Engineer: The target is the ethyl tert-butyl ether degradation protein EthD from Clonostachys: MATVTVIYPSGHKFDLDYYLNTHMPLVAREWGSAGLTGYEVVQFTEGGAYQIQAVLKWTSLDAWNKASKDVVLGDIPNFTTAPATLLTGEYKQAITL

The starting nanobody, numbered sequentially rather than by an antibody scheme: QLQLVESGGGLVQAGGSLRLSCTASGRSNLMGWFRQGPGKEREFVALINTKTGATYYADSVKGRFTISRDNAKNTLYLQMNSLKSEDTAVYYCAALVLDEGRGIIPFYWGKGTRVTVSS

Predicted complex (target, then binder):
Amino acid sequence: MATVTVIYPSGHKFDLDYYLNTHMPLVAREWGSAGLTGYEVVQFTEGGAYQIQAVLKWTSLDAWNKASKDVVLGDIPNFTTAPATLLTGEYKQAITL
Amino acid sequence: QLQLVESGGGLVQAGGSLRLSCTASGRSNLMGWFRQGPGKEREFVALINTKTGATYYADSVKGRFTISRDNAKNTLYLQMNSLKSEDTAVYYCAALVLDEGRGIIPFYWGKGTRVTVSS
Repeated sequence: MATVTVIYPSGHKFDLDYYLNTHMPLVAREWGSAGLTGYEVVQFTEGGAYQIQAVLKWTSLDAWNKASKDVVLGDIPNFTTAPATLLTGEYKQAITL
Repeated sequence: QLQLVESGGGLVQAGGSLRLSCTASGRSNLMGWFRQGPGKEREFVALINTKTGATYYADSVKGRFTISRDNAKNTLYLQMNSLKSEDTAVYYCAALVLDEGRGIIPFYWGKGTRVTVSS
């Protein structure tokens, strides 16, 4: 199992309602059959370097690498023009206490 | 750093046409046009996927504006027809790059070109 994390910097316009209600449903439709198994969106507390994080849960990094990104990338200007950070990684542990 | 240089802005009468150009110094996943009118926020105009050629338009310009790209010259065009006074704005070329190697998804912007539509 893998994650693709997208992080958006503070100090830029970010339409969170569009992101939650339009963009992320689009992401789920486009990538749900390609290996995306779930996602989480976090709005950070004010005053830090970053405002929004999305963690995308994938079956594998290979599935992420093979997935077409054109539709999802094309929607980004509808909620922000801020430069995002993209981090890929493997799940090592997830525990619910 | 991707560099974008716009040209082709100017004064045009309502109902007229104008073609904007944007030359990019490198490759990108999306290219497009945004505009900022007097007293308004910057708004989306048109996008083109540089790999597939798929195009997307703001509702306010559909049927009047055409985005296109010359892949050999790495040049983006915006053909603007049936211009209206509300199309008066600074038009910015933009490019979005998925840079997985650096772990970033940056936007790059040109300096803009002014379009004025007189009635």

Analyst: Every structure and outcome here is computed, not measured.

Engineer: Would changing the binder's isoleucine 104 to glutamate, in CDR3, make predicted binding worse or better?

Analyst: Far worse. Ile104 only grazes the target's strand at Ala84, Thr85 and Leu86, yet the mutant cannot be placed reliably. A negative charge may be unwelcome beside that largely nonpolar stretch.

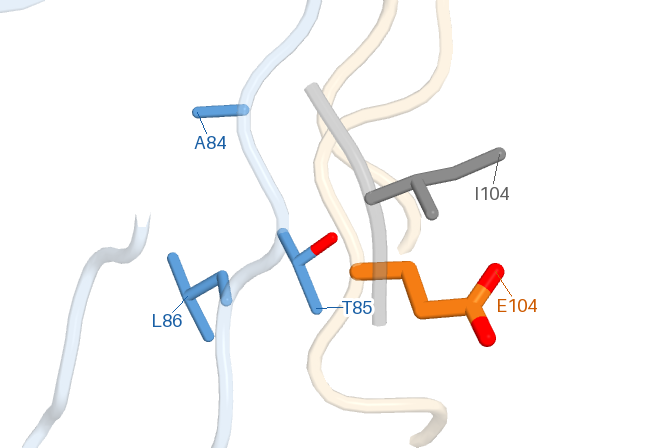
Isoleucine 104 to glutamate, with the old side chain gray, the new one orange, and target Ala84, Thr85 and Leu86 blue. The close-ups each come from a single predicted structure, whose polar contacts are dashed; the discussion ignores those that don't recur across predictions.

Engineer: What does combining asparagine 49 to aspartate, isoleucine 104 to tryptophan, isoleucine 105 to asparagine and phenylalanine 107 to tyrosine do?

Analyst: It greatly weakens predicted binding, leaving no trustworthy complex. Originally, Asn49 in CDR2 rests against target Asp70, Ile105 against target Ala84 and Leu86, and Phe107 against target Ile76, Pro77 and Thr81. Charge repulsion at 49 and lost hydrophobic contact at 105 are plausible causes, but neither is isolated.

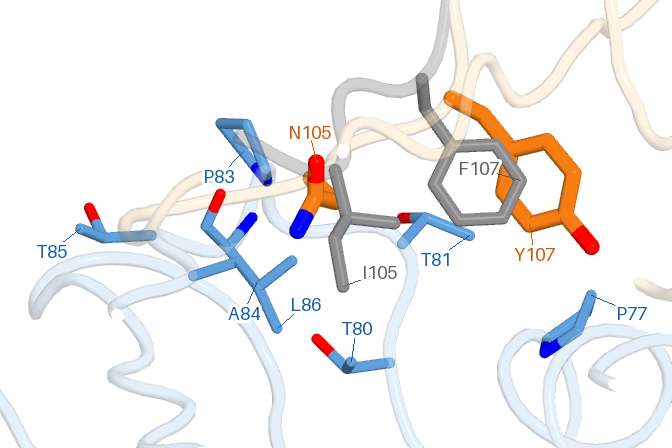
Phenylalanine 107 to tyrosine and isoleucine 105 to asparagine, overlaid on the earlier pose near target Pro77, Thr81, Ala84 and Leu86.

Engineer: What's the binding outcome of leucine 30 to histidine, in CDR1?

Analyst: A large predicted reduction. Leu30 lies against Leu73 and Gly74 in a target helix, while the mutant's placement is uncertain, so its contacts offer no explanation.

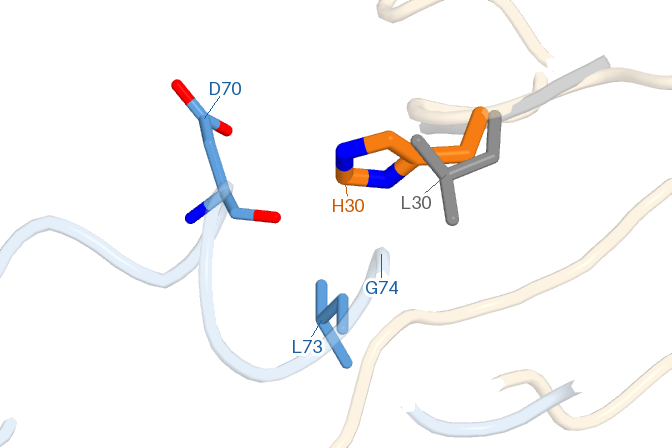
Leucine 30 to histidine, overlaid on the earlier pose beside target Asp70, Leu73 and Gly74.

Engineer: Does the glutamate 100 to leucine mutant lose affinity?

Analyst: Yes, predicted affinity falls sharply, and no dependable binding mode emerges. Glu100 in CDR3 hydrogen-bonds to target Trp64. Leucine's side chain cannot, which may matter in this design. The starting sequence remains the best design so far.

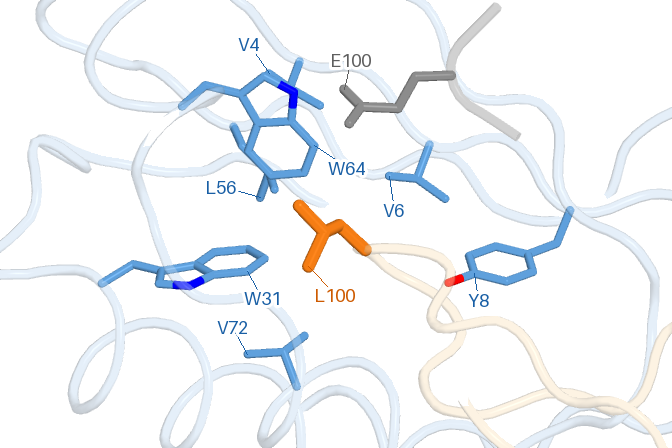
Glutamate 100 to leucine, overlaid on the earlier pose with target residues including Trp31, Trp64 and Val72.

Engineer: Does proline 106 to valine, in CDR3, reduce affinity?

Analyst: No, it raises predicted affinity greatly, making this the best design so far. Either residue only brushes target Pro83, but contacts shift elsewhere. Binder Asn29 leaves target Leu73 to hydrogen-bond with Asp70, binder Phe44 replaces Leu47 against target Pro77, and binder Ile105 loses its packing against target Ala84. Removing proline's backbone constraint may let the loop settle better.

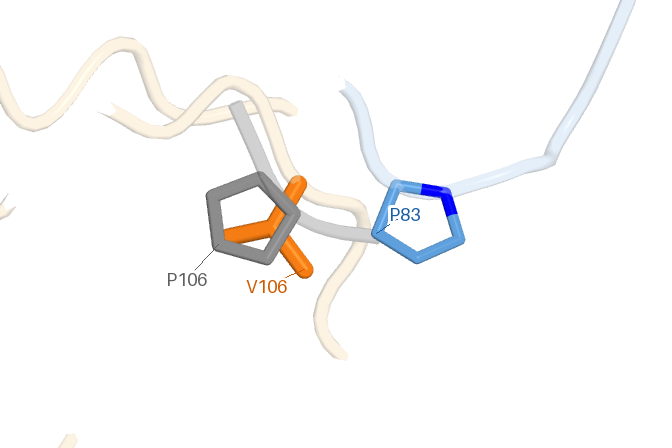
Proline 106 to valine beside target Pro83.

Engineer: With Val106 kept, would alanine 54 to arginine make binding worse or better?

Analyst: Neither, by prediction, so it is not adopted. Ala54 in CDR2 has no consistent target contact, and arginine just reaches target Val71. Binder Leu47 regains target Pro77, without evident benefit.

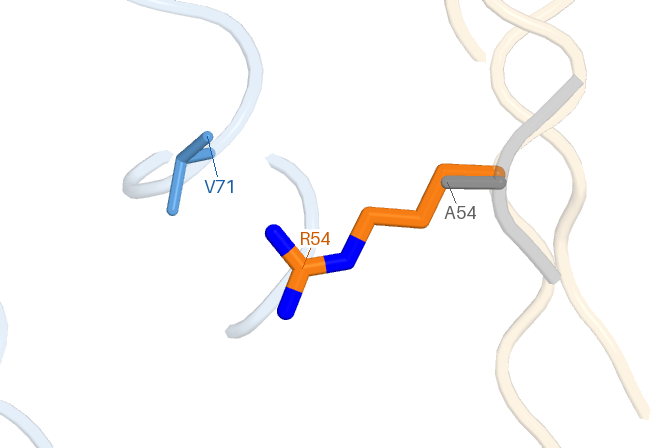
Alanine 54 to arginine beside target Val71.

Engineer: What do methionine 31 to leucine, asparagine 49 to serine, alanine 54 to arginine and glutamate 100 to leucine do together?

Analyst: They strengthen predicted binding, and all four carry forward. Asn49 scarcely met target Asp70, whereas Ser49 hydrogen-bonds to it, as binder Thr52 now does; hydroxyls are good partners for a carboxylate. Binder Asn29 moves from Asp70 back to Leu73. Arg54 rests on target Val71, Leu100 keeps contact with target Trp64 without the hydrogen bond, and residue 31 stays off the interface. No single mutation can take the credit.

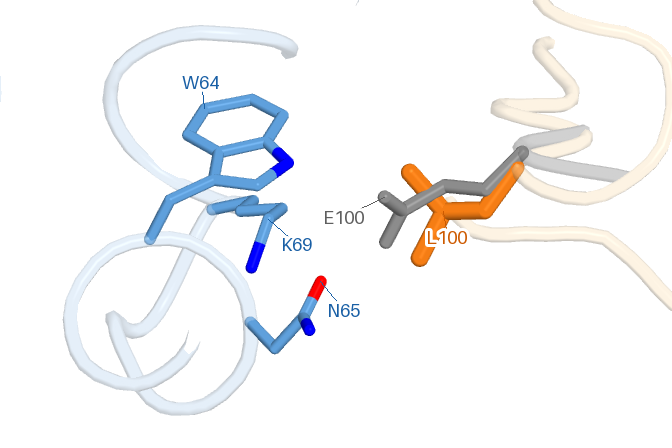
Glutamate 100 to leucine beside target Trp64, Asn65 and Lys69.

Engineer: What's the outcome of isoleucine 105 to leucine?

Analyst: No meaningful shift in predicted binding, so Ile105 stays. Both residues touch target Leu73 and form a backbone hydrogen bond with Ala84. Leucine trades packing against target Leu86 for Ile76 and Ala84, apparently an even hydrophobic exchange.

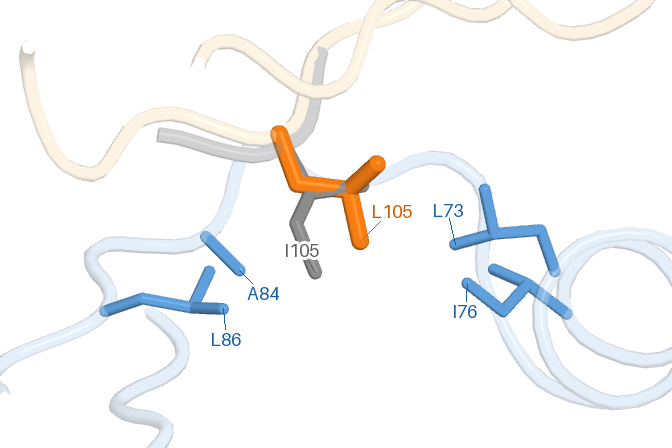
Isoleucine 105 to leucine among target Leu73, Ile76, Ala84 and Leu86.

Engineer: Does the glycine 103 to threonine mutant lose affinity?

Analyst: Yes, the predicted loss is large. This CDR3 residue keeps its backbone hydrogen bond to target Leu86, but binder Leu30 loses target Gly74 and binder Leu100 loses target Trp64. Glycine may allow a loop shape that branched threonine resists.

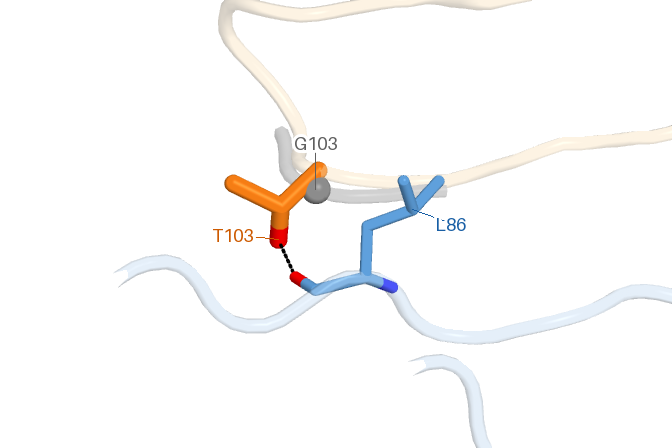
Glycine 103 to threonine beside target Leu86.

Engineer: Does leucine 100 to isoleucine reduce affinity?

Analyst: No, predicted affinity is about the same. Leucine sits against target Trp64, whereas isoleucine only skims Trp64 and Asn65, and binder Ile105 loses target Leu73. The looser fit seems tolerable, but Leu100 stays.

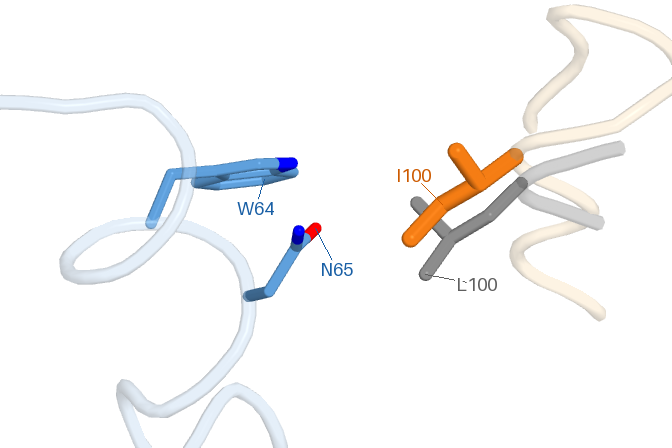
Leucine 100 to isoleucine beside target Trp64 and Asn65.

Engineer: Would leucine 30 to histidine make the best design so far bind worse or better?

Analyst: Better, by prediction, and it is kept. Histidine preserves leucine's contacts with target Leu73 and Gly74, and also meets Asp70, hydrogen-bonding to its backbone. Binder Ile105 gains target Ile76, while binder Ser49 and Tyr56 lose packing against Asp70 and Val71 respectively. The same mutation badly hurt the starting design, so its benefit appears to depend on the intervening changes, perhaps through how they seat CDR1.

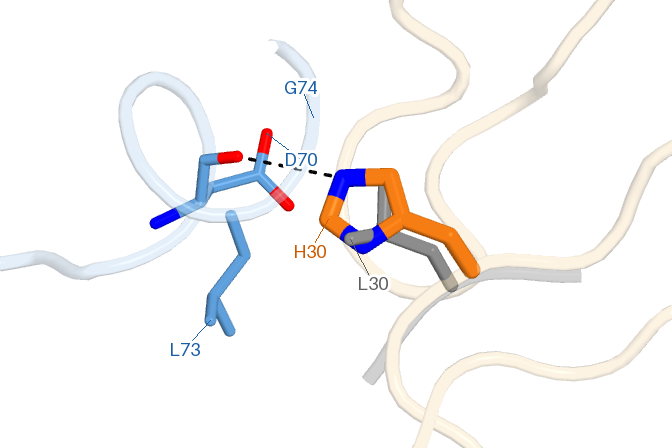
Leucine 30 to histidine beside target Asp70, Leu73 and Gly74.

Engineer: What does leucine 31 to valine do to binding?

Analyst: Nothing notable; predicted binding holds steady, and Leu31 stays. Neither side chain consistently touches the target, which probably explains the tolerance.

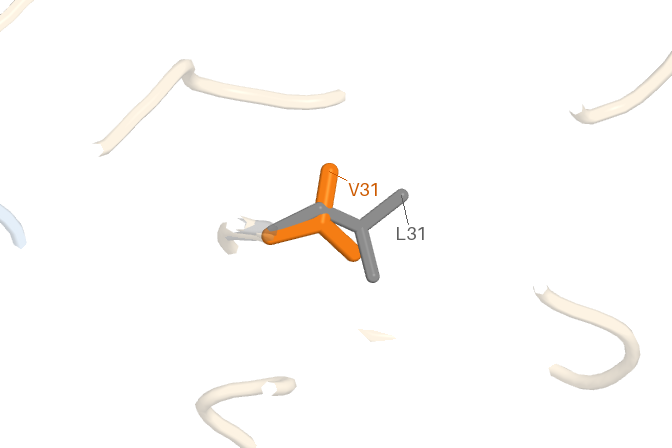
Leucine 31 to valine, with no target residue near enough to draw.

Engineer: What's the outcome of leucine 47 to glutamate, arginine 54 to isoleucine, isoleucine 104 to valine and phenylalanine 107 to aspartate?

Analyst: A large reduction in predicted binding, with no reliable placement. Beforehand, framework Leu47 covers target Gly74 and Pro77, Arg54 meets target Val71, and Phe107 covers target Ile76, Pro77 and Thr81. Putting two carboxylates against that mostly nonpolar surface is probably costly, though the four effects cannot be separated.

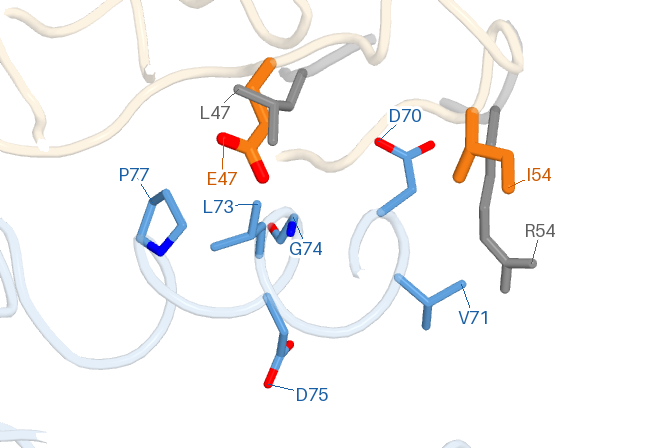
Leucine 47 to glutamate and arginine 54 to isoleucine near target Asp70, Val71, Gly74 and Pro77.

Engineer: Does the valine 106 to proline mutant lose affinity?

Analyst: Yes, predicted affinity drops steeply, and the complex becomes uncertain. Valine hardly touches target Pro83, so this again suggests an effect on loop shape.

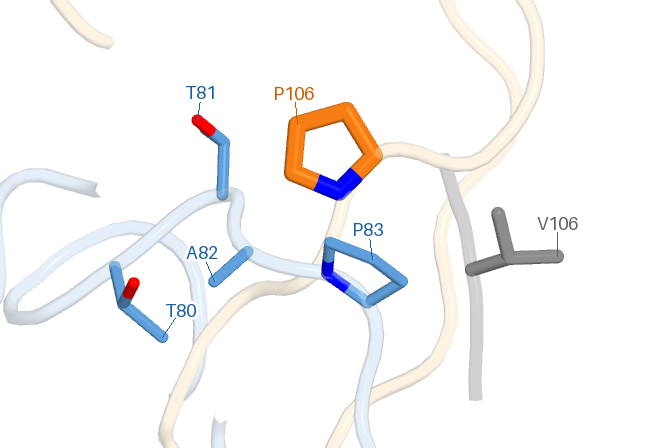
Valine 106 to proline, overlaid on the earlier pose beside target Thr80 through Pro83.

Engineer: Do histidine 30 to leucine, arginine 54 to isoleucine, leucine 100 to glutamate and valine 106 to proline together reduce affinity?

Analyst: Yes, they greatly reduce predicted affinity. Residue 30 loses its hydrogen bond to target Asp70, residue 54 loses target Val71, and binder Ile105 loses target Leu73 and Ile76. Glu100 hydrogen-bonds to target Trp64 and touches Leu86, but that does not compensate. Pro106 still skims target Pro83; it is a suspect given its effect alone, though the others may contribute.

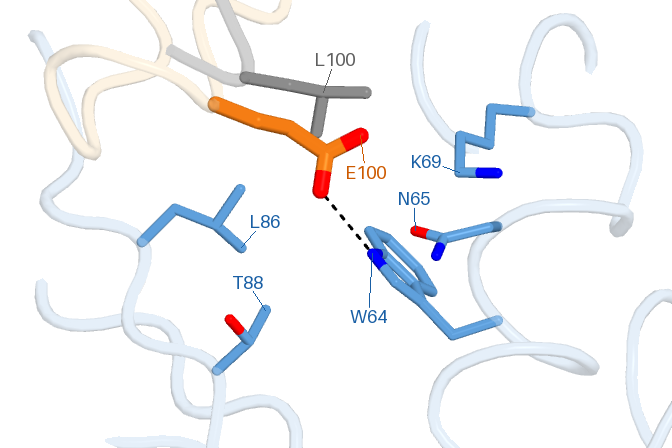
Leucine 100 to glutamate near target Trp64, Lys69 and Leu86.

Engineer: Would histidine 30 to phenylalanine, arginine 54 to glycine, isoleucine 104 to lysine and phenylalanine 107 to histidine make binding worse or better?

Analyst: Far worse, by prediction. Phe30 keeps histidine's packing but lacks the hydrogen bond to target Asp70, Gly54 loses target Val71, and His107 gives up target Ile76 and Pro77. Lys104 gains a hydrogen bond to target Thr85, and His107 one to the backbone of target Thr81. These polar gains seem not to repay the losses, though no one mutation can be blamed.

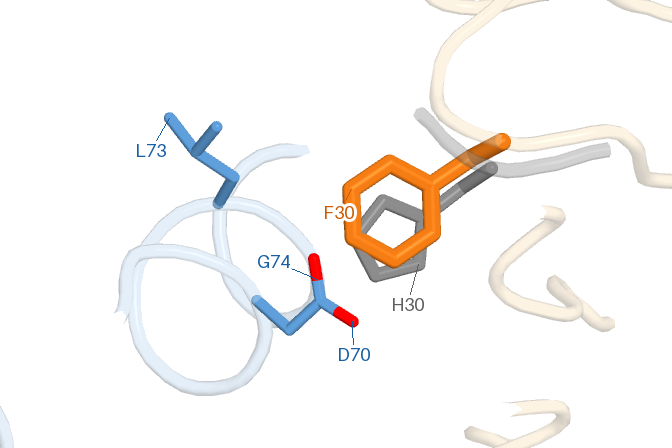
Histidine 30 to phenylalanine beside target Asp70, Leu73 and Gly74.

Engineer: What does isoleucine 104 to alanine do to binding?

Analyst: Predicted binding holds steady, and Ile104 stays. Both residues only graze target Ala84 and Leu86, so bulk seems unnecessary. Glutamate's earlier penalty may therefore reflect its charge, although that was in a different design.

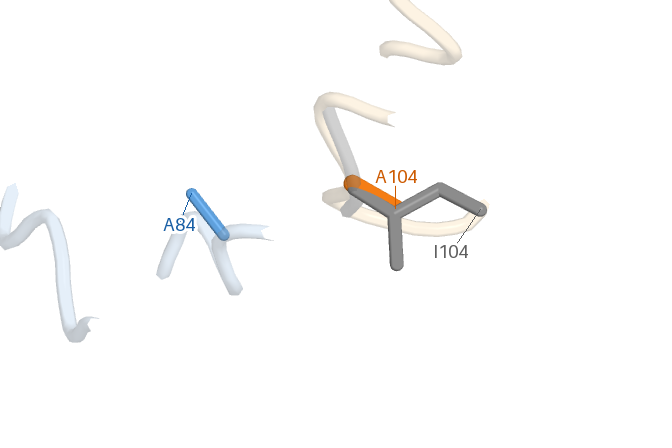
Isoleucine 104 to alanine beside target Ala84.

Engineer: What's the outcome of leucine 98 to aspartate, in CDR3?

Analyst: A reduction in predicted binding. Leucine lies against target Lys69 and Leu73; aspartate keeps only Leu73, and binder Ile105 loses target Ile76. No salt bridge to Lys69 appears, suggesting that this lysine offers the position mainly its nonpolar stem.

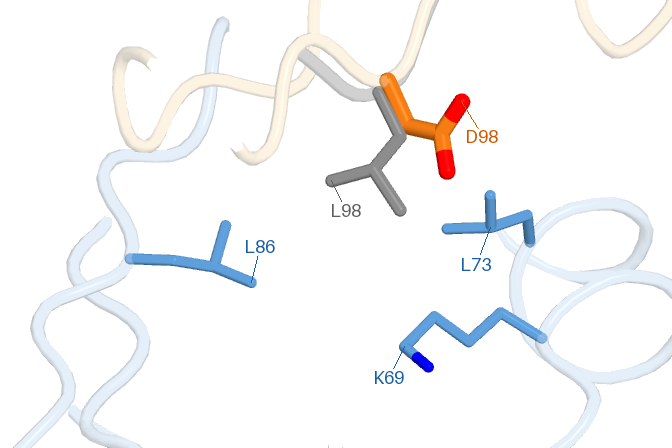
Leucine 98 to aspartate near target Lys69, Leu73 and Leu86.

Engineer: Which design is best overall?

Analyst: The one combining leucine 30 to histidine, methionine 31 to leucine, asparagine 49 to serine, alanine 54 to arginine, glutamate 100 to leucine and proline 106 to valine. Its interface is confidently modelled, and it is predicted to bind far better than the start: QLQLVESGGGLVQAGGSLRLSCTASGRSNHLGWFRQGPGKEREFVALISTKTGRTYYADSVKGRFTISRDNAKNTLYLQMNSLKSEDTAVYYCAALVLDLGRGIIVFYWGKGTRVTVSS

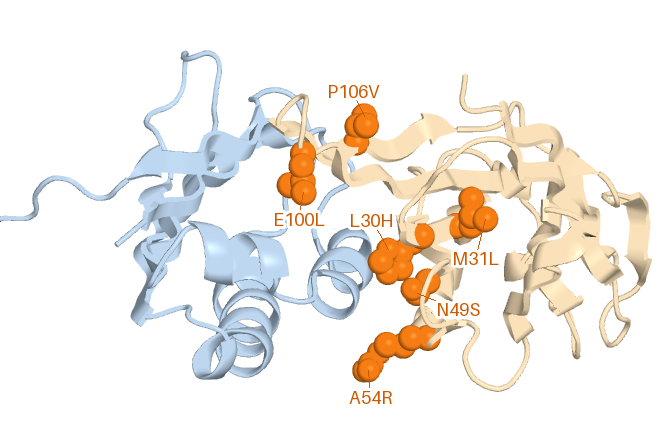
The final complex, with the target pale blue, the binder pale orange and side chains that differ from the start as orange spheres.

Engineer: What does this target want from a binder?

Analyst: The predictions favor hydrophobic cover over target Leu73, Ile76, Pro77 and Thr81, supplied by Leu96, Leu98, Ile105 and Phe107 in CDR3, with framework Phe34, Phe44, Leu47 and Trp109. Around target Asp70 they favor hydrogen-bond donors: binder His30, Ser49 and Thr52. Of those, only His30 has a benefit shown on its own, and only after other changes.

Binder Gly103 and Ile105 pair their backbones with the target strand at Leu86 and Ala84, and that loop fares better with glycine than threonine at 103, and with valine than proline at 106. Binder Arg54 meets target Val71, Leu100 meets target Trp64, and Glu41 forms a salt bridge with target Lys13. Modest nonpolar swaps are tolerated at 31, 100, 104 and 105.

The predictions disfavor acidic side chains at binder positions 98 and 104. Less certainly, since the evidence comes from combined mutations, they also disfavor acids at 47 and 49 and more polar replacements at 105 and 107.